Nanobody design against a DUF364 domain-containing protein

Target, from Desulfuromonadia (possibly one domain of the protein): MNLVDALLESIEARDETVKNVLVGLHWIGVESRFSAGMAHVSKGGEGLALKDAGAILGRNTREIAARLRSWAALDACLGLAALCSLIEPEGDPVNVNEYILSNAPGRVVTCIGRFPFYPKVQRVAKWSYLLEMNPRPRELPLSAAEEVIPKSDLVVINSTTLINKSLQRLLELSRGKTCVVLGPCTPMSDVLFDFGATVIAGVRVVDPHRLFLSLAQGVMLFRDIQGIQSIARFRDRQNRWKE

Starting nanobody (VHH, 126 residues): QVQLVESGGGLVQAGGSLRLSCAASGNASSFQIIGWYRQTPGSQRELVATIVLSSFHPAGNTNYVDSVKGRFTISGDNAKNTVYLQMSSLKPEDTAVYYCNLLDFDGDTPGDDDYWGQGTQVTVSS

The site on this DUF364 protein centres on two helical stretches, Glu98 to Asn103 and Lys120 to Val124, with the Pro105 loop, Arg223 and the tail around Trp241 also taking part. Numbering is sequential along each chain and follows no antibody scheme. All structures and binding outcomes here are computed, not measured.

1. The binder bearing p.Ile33Tyr/p.Phe56Ser is predicted to fall far below the incumbent, here the starting design. Beforehand, CDR1 Ile33 rests against target Leu101 and Val124, and CDR2 Phe56 covers target Val94, Glu98 and Tyr99. The variant cannot be placed reliably. Crowding at 33 and loss of the ring at 56 are both plausible causes.

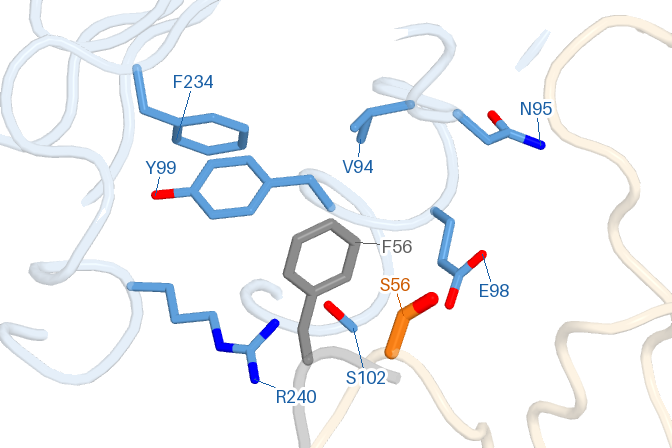
Binder p.Phe56Ser, laid onto the earlier pose near target Val94, Glu98 and Tyr99, with the old side chain gray, the new one orange and target residues blue. Each close-up shows one of several predicted models, with close polar atoms joined by dashes; the text goes by what most predictions agree on, which may be fewer bonds.

2. The p.Phe31Ser variant is predicted to bind the target better. In CDR1, Phe31 lies against target Glu98 and Ser102, whereas serine keeps the Glu98 contact and adds a hydrogen bond to it. A small hydroxyl probably suits this carboxylate better than a bulky nonpolar ring. Binder Ile33 and Asp113 also gain packing against target Pro105 and Lys120, respectively. This variant becomes the incumbent.

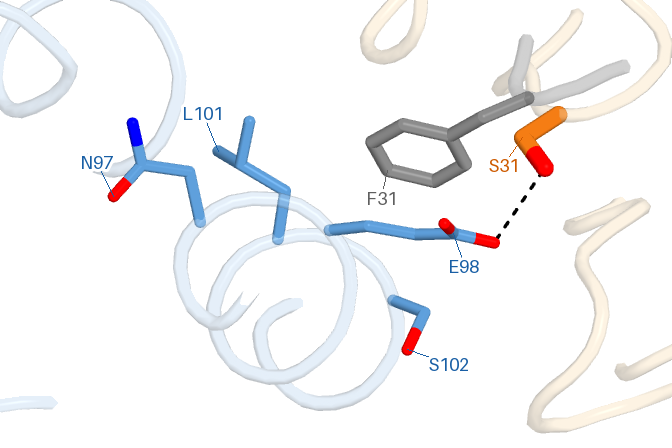
Binder p.Phe31Ser beside target Glu98, Leu101 and Ser102.

3. My read on p.Leu103Pro/p.Phe105Leu: a large predicted loss in affinity. In the incumbent's CDR3, Leu103 touches target Lys120, and Phe105 spans target Glu98, Leu101 and Ser102. No dependable pose emerges for the variant. Proline restricts the backbone and may distort the loop, but its effect cannot be separated from removal of the ring.

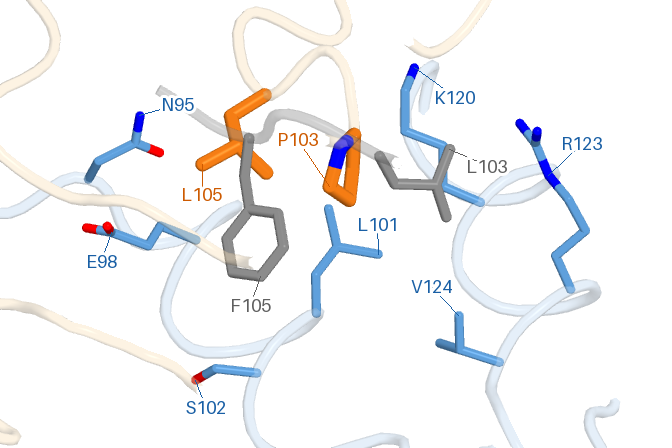
Binder p.Leu103Pro/p.Phe105Leu with target Glu98, Leu101, Ser102 and Lys120.

4. Carrying p.Ser31Leu/p.His57Val, the binder is expected to be weaker than the incumbent. Leu31 still touches target Glu98 but cannot make serine's hydrogen bond. In CDR2, His57 hydrogen-bonds to the backbone of target Ser102 and contacts both that residue and Trp241; valine only grazes Trp241. Binder Ser54, Ser55 and Phe105 also lose contacts with target Glu98, so weaker engagement of that glutamate may contribute.

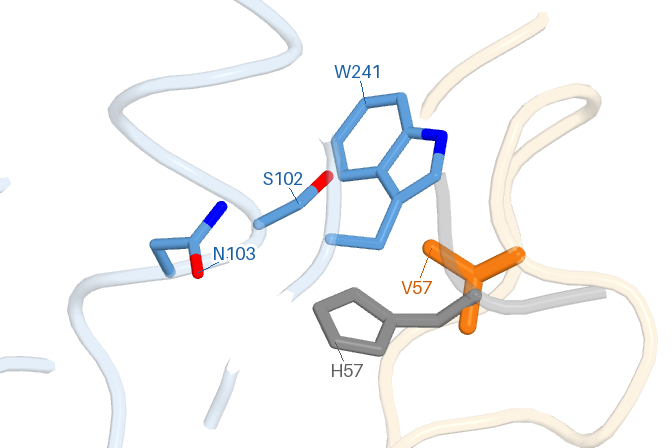
Binder p.His57Val near target Ser102, Asn103 and Trp241.

5. The binder bearing p.Phe56Asp/p.Asp114Gln underperforms the incumbent by a wide computed margin. Phe56 nestles among target Val94, Glu98, Tyr99, Phe234 and Trp241. Aspartate keeps only the Trp241 packing and brings a negative charge close to Glu98. In CDR3, Gln114 still touches target Arg123, but the salt bridge made by Asp114 is gone, and the pose shifts. Both changes look electrostatically unfavorable.

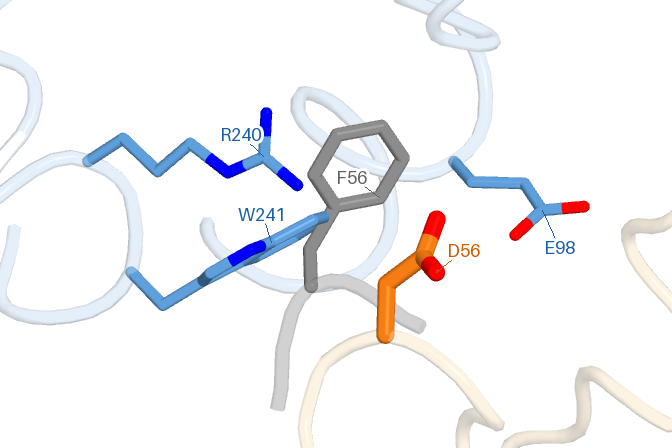
Binder p.Phe56Asp near target Glu98, Arg240 and Trp241, with the old binder laid onto the new pose.

6. The p.Ser31Ile/p.Val52Leu variant is modelled as binding far worse. The incumbent's Ser31 hydrogen-bonds to target Glu98, and its CDR2 Val52 sits against target Ser102 and Pro105. The variant's placement is too uncertain to assign contacts. Isoleucine lacks the hydroxyl and leucine may be too long for valine's space, though neither explanation is tested alone.

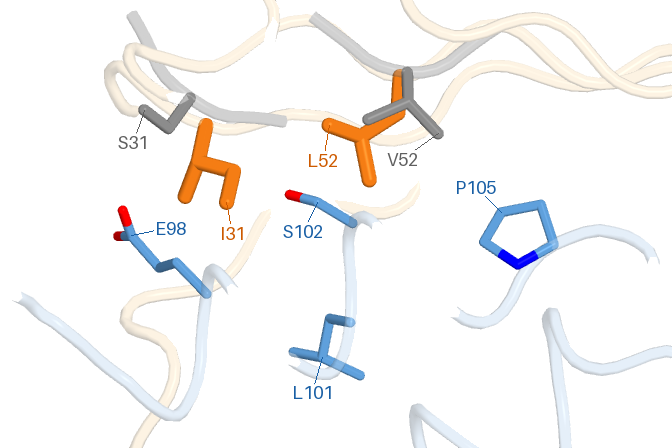
Binder p.Ser31Ile/p.Val52Leu with target Glu98, Ser102 and Pro105.

7. My read on p.Ser31Leu/p.Phe105Leu: a predicted loss in affinity. Binder position 31 again gives up its hydrogen bond to target Glu98. Leu105 keeps target Leu101 and reaches Lys120, but leaves Glu98 and Ser102, which the ring covers. Each edit thus removes an interaction with Glu98, a possible shared cause.

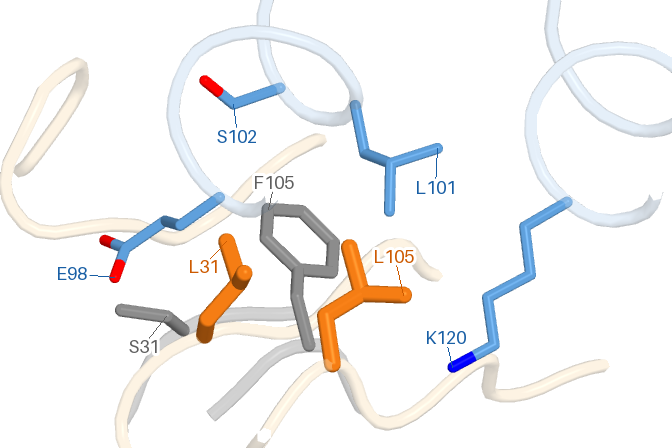
Binder p.Ser31Leu/p.Phe105Leu with target Glu98, Leu101, Ser102 and Lys120.

8. Carrying p.Thr50Trp/p.Phe105His, the binder is predicted to be weaker than the incumbent. CDR2 Thr50 hardly reaches target Pro105, while tryptophan lies against both Pro105 and Val124. His105, however, leaves the target's Glu98 helix for Pro119. The whole pose moves, and although new hydrogen bonds form, the one from binder Ser31 to target Glu98 breaks. The new contacts apparently do not repay those lost.

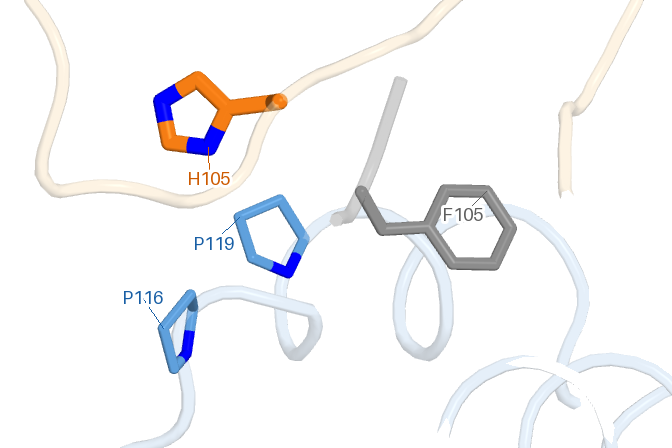
Binder p.Phe105His near target Pro116 and Pro119, with the old binder laid onto the new pose.

9. The binder bearing p.Ser54Arg is predicted to underperform the incumbent. CDR2 Ser54 simply touches target Glu98, whereas arginine forms a salt bridge with it and leans on Trp241. Its neighbours lose out: binder Val52 leaves target Pro105, Phe56 leaves target Val94, and Ser55 loses its backbone hydrogen bond to target Glu98. Accommodating the long side chain seems to cost more than the salt bridge returns.

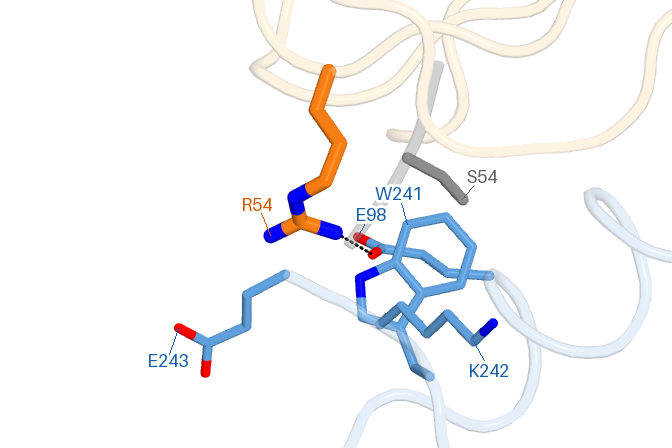
Binder p.Ser54Arg near target Glu98 and Trp241, with the old binder laid onto the new pose.

10. The p.His57Thr/p.Phe105Tyr variant binds worse in the prediction. Thr57 loses histidine's hydrogen bond and only brushes target Ser102 and Trp241. Tyr105 keeps the ring against target Glu98 and Leu101, hydrogen-bonds to Ser102, and makes a backbone hydrogen bond to Lys120. Meanwhile, binder Ile33 and Asn63 lose interactions with target Pro105. The losses may outweigh the new bonds, so tyrosine need not be at fault.

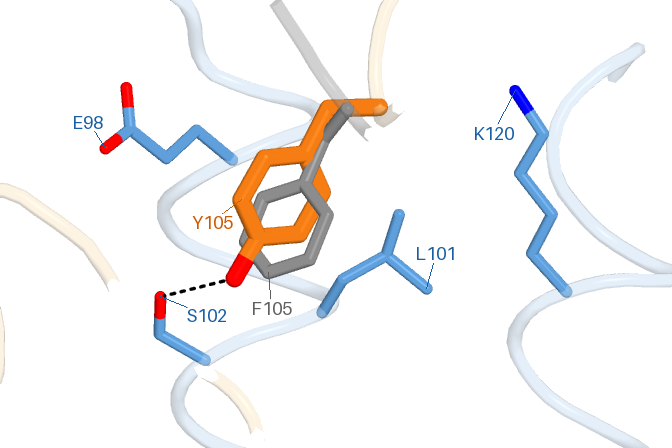
Binder p.Phe105Tyr with target Glu98, Leu101, Ser102 and Lys120.

11. My read on p.His57Val/p.Pro110Asp: a large predicted gain in affinity. CDR3 Pro110 scarcely meets target Arg223, but aspartate forms a salt bridge with it and contacts Pro116. Val57 keeps histidine's packing against target Ser102 without its hydrogen bond, and binder Pro58 now meets target Trp241. The new charge pair is an attractive explanation, especially as Val57 also appears in the weaker variant of trial 4, but neither edit is isolated. Both pass into the new incumbent.

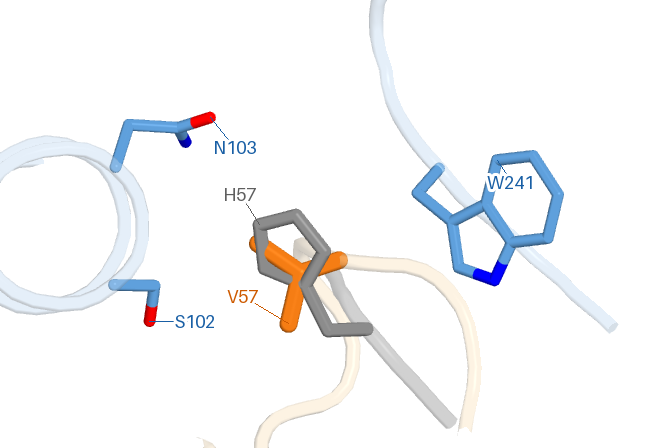
Binder p.His57Val beside target Ser102, Asn103 and Trp241.

12. Carrying p.Leu103Lys/p.Phe105Trp, the binder is expected to be far weaker than the incumbent. Beforehand, Leu103 lies along target Lys120, and Phe105 touches target Glu98 and Leu101. The variant yields no trustworthy pose. Lysine would face a like charge, and tryptophan may be too large, but both reasons are conjecture.

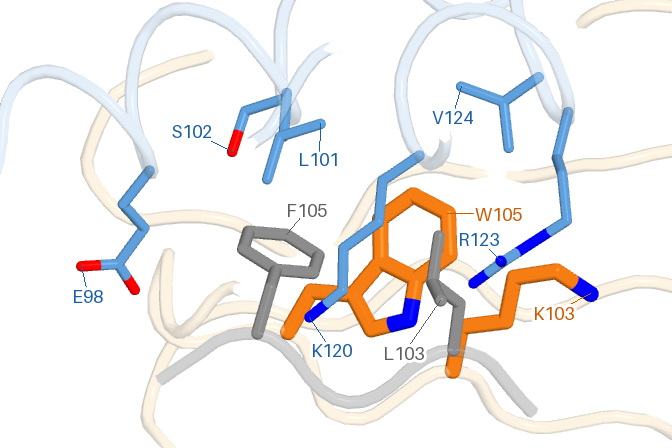
Binder p.Leu103Lys/p.Phe105Trp with target Glu98, Leu101, Lys120 and Arg123.

13. The binder bearing p.Ile33Thr/p.Leu103Val is computed to trail far behind the incumbent. Ile33 spans target Pro105 and Val124, while the smaller, more polar threonine retains only Val124. Val103 keeps target Lys120 and adds Val124. Binder framework residues Tyr37 and Leu47 lose their packing against target Arg123 and Val124. Thinner nonpolar coverage may matter, but with contacts also gained elsewhere, the size of the drop is not well explained.

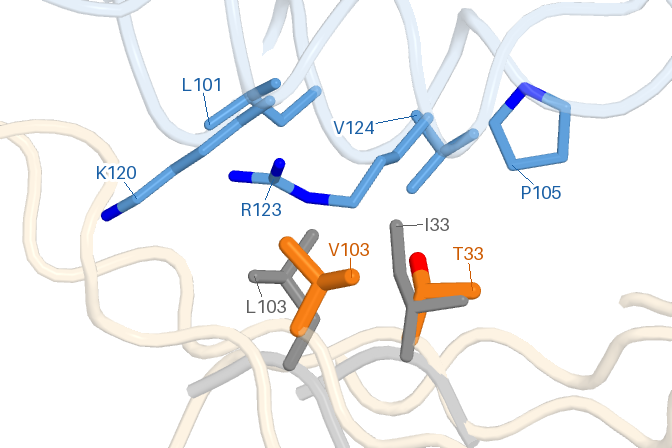
Binder p.Ile33Thr/p.Leu103Val with target Pro105, Lys120, Arg123 and Val124.

14. The p.Ser55Arg/p.Phe105Ile variant is predicted to bind the target better. CDR2 Ser55 only skims target Trp241, whereas Arg55 makes a backbone-to-backbone hydrogen bond with target Lys242, a bond that does not use its charge. Ile105 keeps the ring's contacts with target Glu98 and Leu101 and adds Ser102. Either change could account for the gain, which comes although binder Gly107 loses backbone hydrogen bonds. This variant becomes the incumbent.

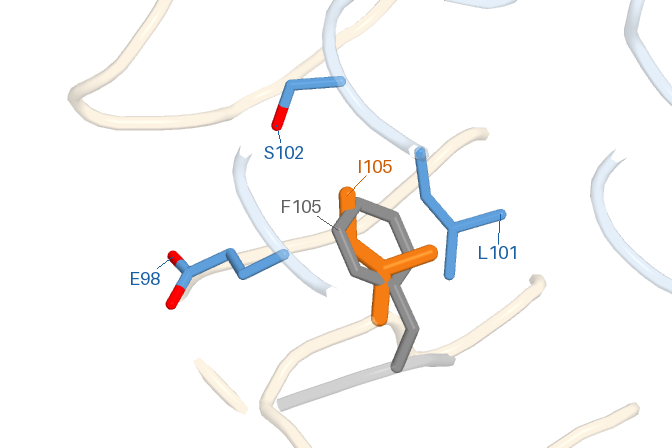
Binder p.Phe105Ile with target Glu98, Leu101 and Ser102.

15. My read on p.Ser31Leu/p.Ile105Leu: a large predicted loss in affinity. Leu31 touches target Glu98 without serine's hydrogen bond. Leu105 holds only target Leu101, dropping Glu98 and Ser102. The pattern echoes trial 7 and suggests that shape matters at binder position 105, although the accompanying edit prevents a clean comparison of the two isomers.

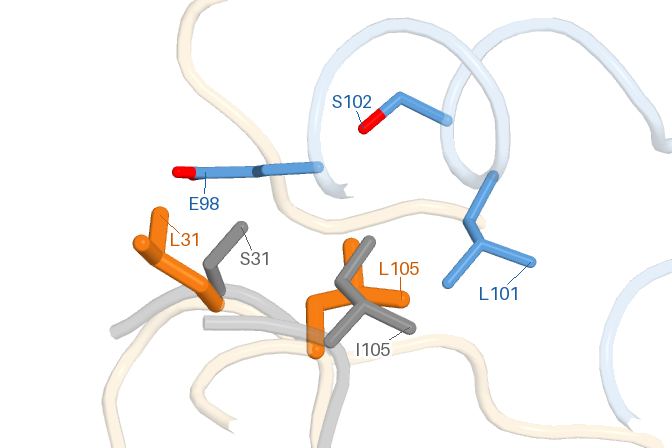
Binder p.Ser31Leu/p.Ile105Leu with target Glu98, Leu101 and Ser102.

The best design is that of trial 14, which carries p.Phe31Ser/p.Ser55Arg/p.His57Val/p.Phe105Ile/p.Pro110Asp. It is predicted to bind far better than the start, and its interface is modelled with confidence.

Final sequence: QVQLVESGGGLVQAGGSLRLSCAASGNASSSQIIGWYRQTPGSQRELVATIVLSRFVPAGNTNYVDSVKGRFTISGDNAKNTVYLQMSSLKPEDTAVYYCNLLDIDGDTDGDDDYWGQGTQVTVSS

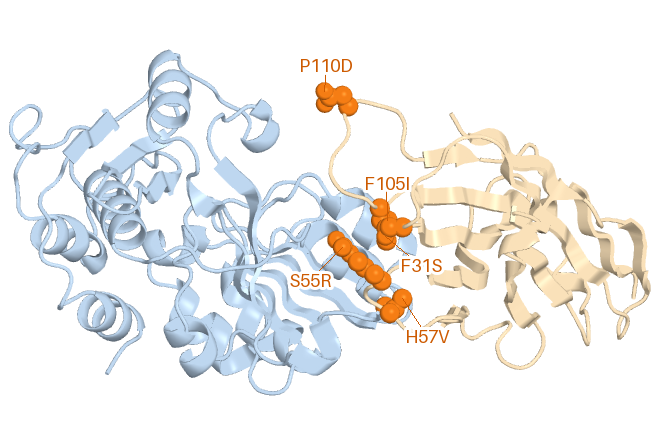
The final complex, with the target pale blue, the binder pale orange and side chains that differ from the start as orange spheres.

Along the target's Glu98 helix and the adjoining Pro105, the predictions favor a small hydrogen-bonding side chain at binder position 31 amid nonpolar packing. Serine there is the only gain traced to a single edit. The packing comes from the binder's aromatic Phe56 and its β-branched Ile33, Val52, Val57 and Ile105, while the backbone of Arg55 ties CDR2 to the target's tail.

Around the target's basic residues, the favored design is acidic: binder Asp110, Asp113 and Asp114 pair with target Arg223, Lys120 and Arg123, respectively. Binder Tyr37, Leu47, Asn101 and Leu103 add support along the target's Lys120 helix.

The predictions disfavor bulky nonpolar residues at binder position 31 and arginine at 54, despite its salt bridge. On the weaker evidence of paired edits, they also discourage small polar or acidic residues at 56, tyrosine or threonine at 33, replacing Leu103, neutralizing Asp114, and leucine, histidine or tryptophan at 105. A new contact is best judged together with what its neighbours lose.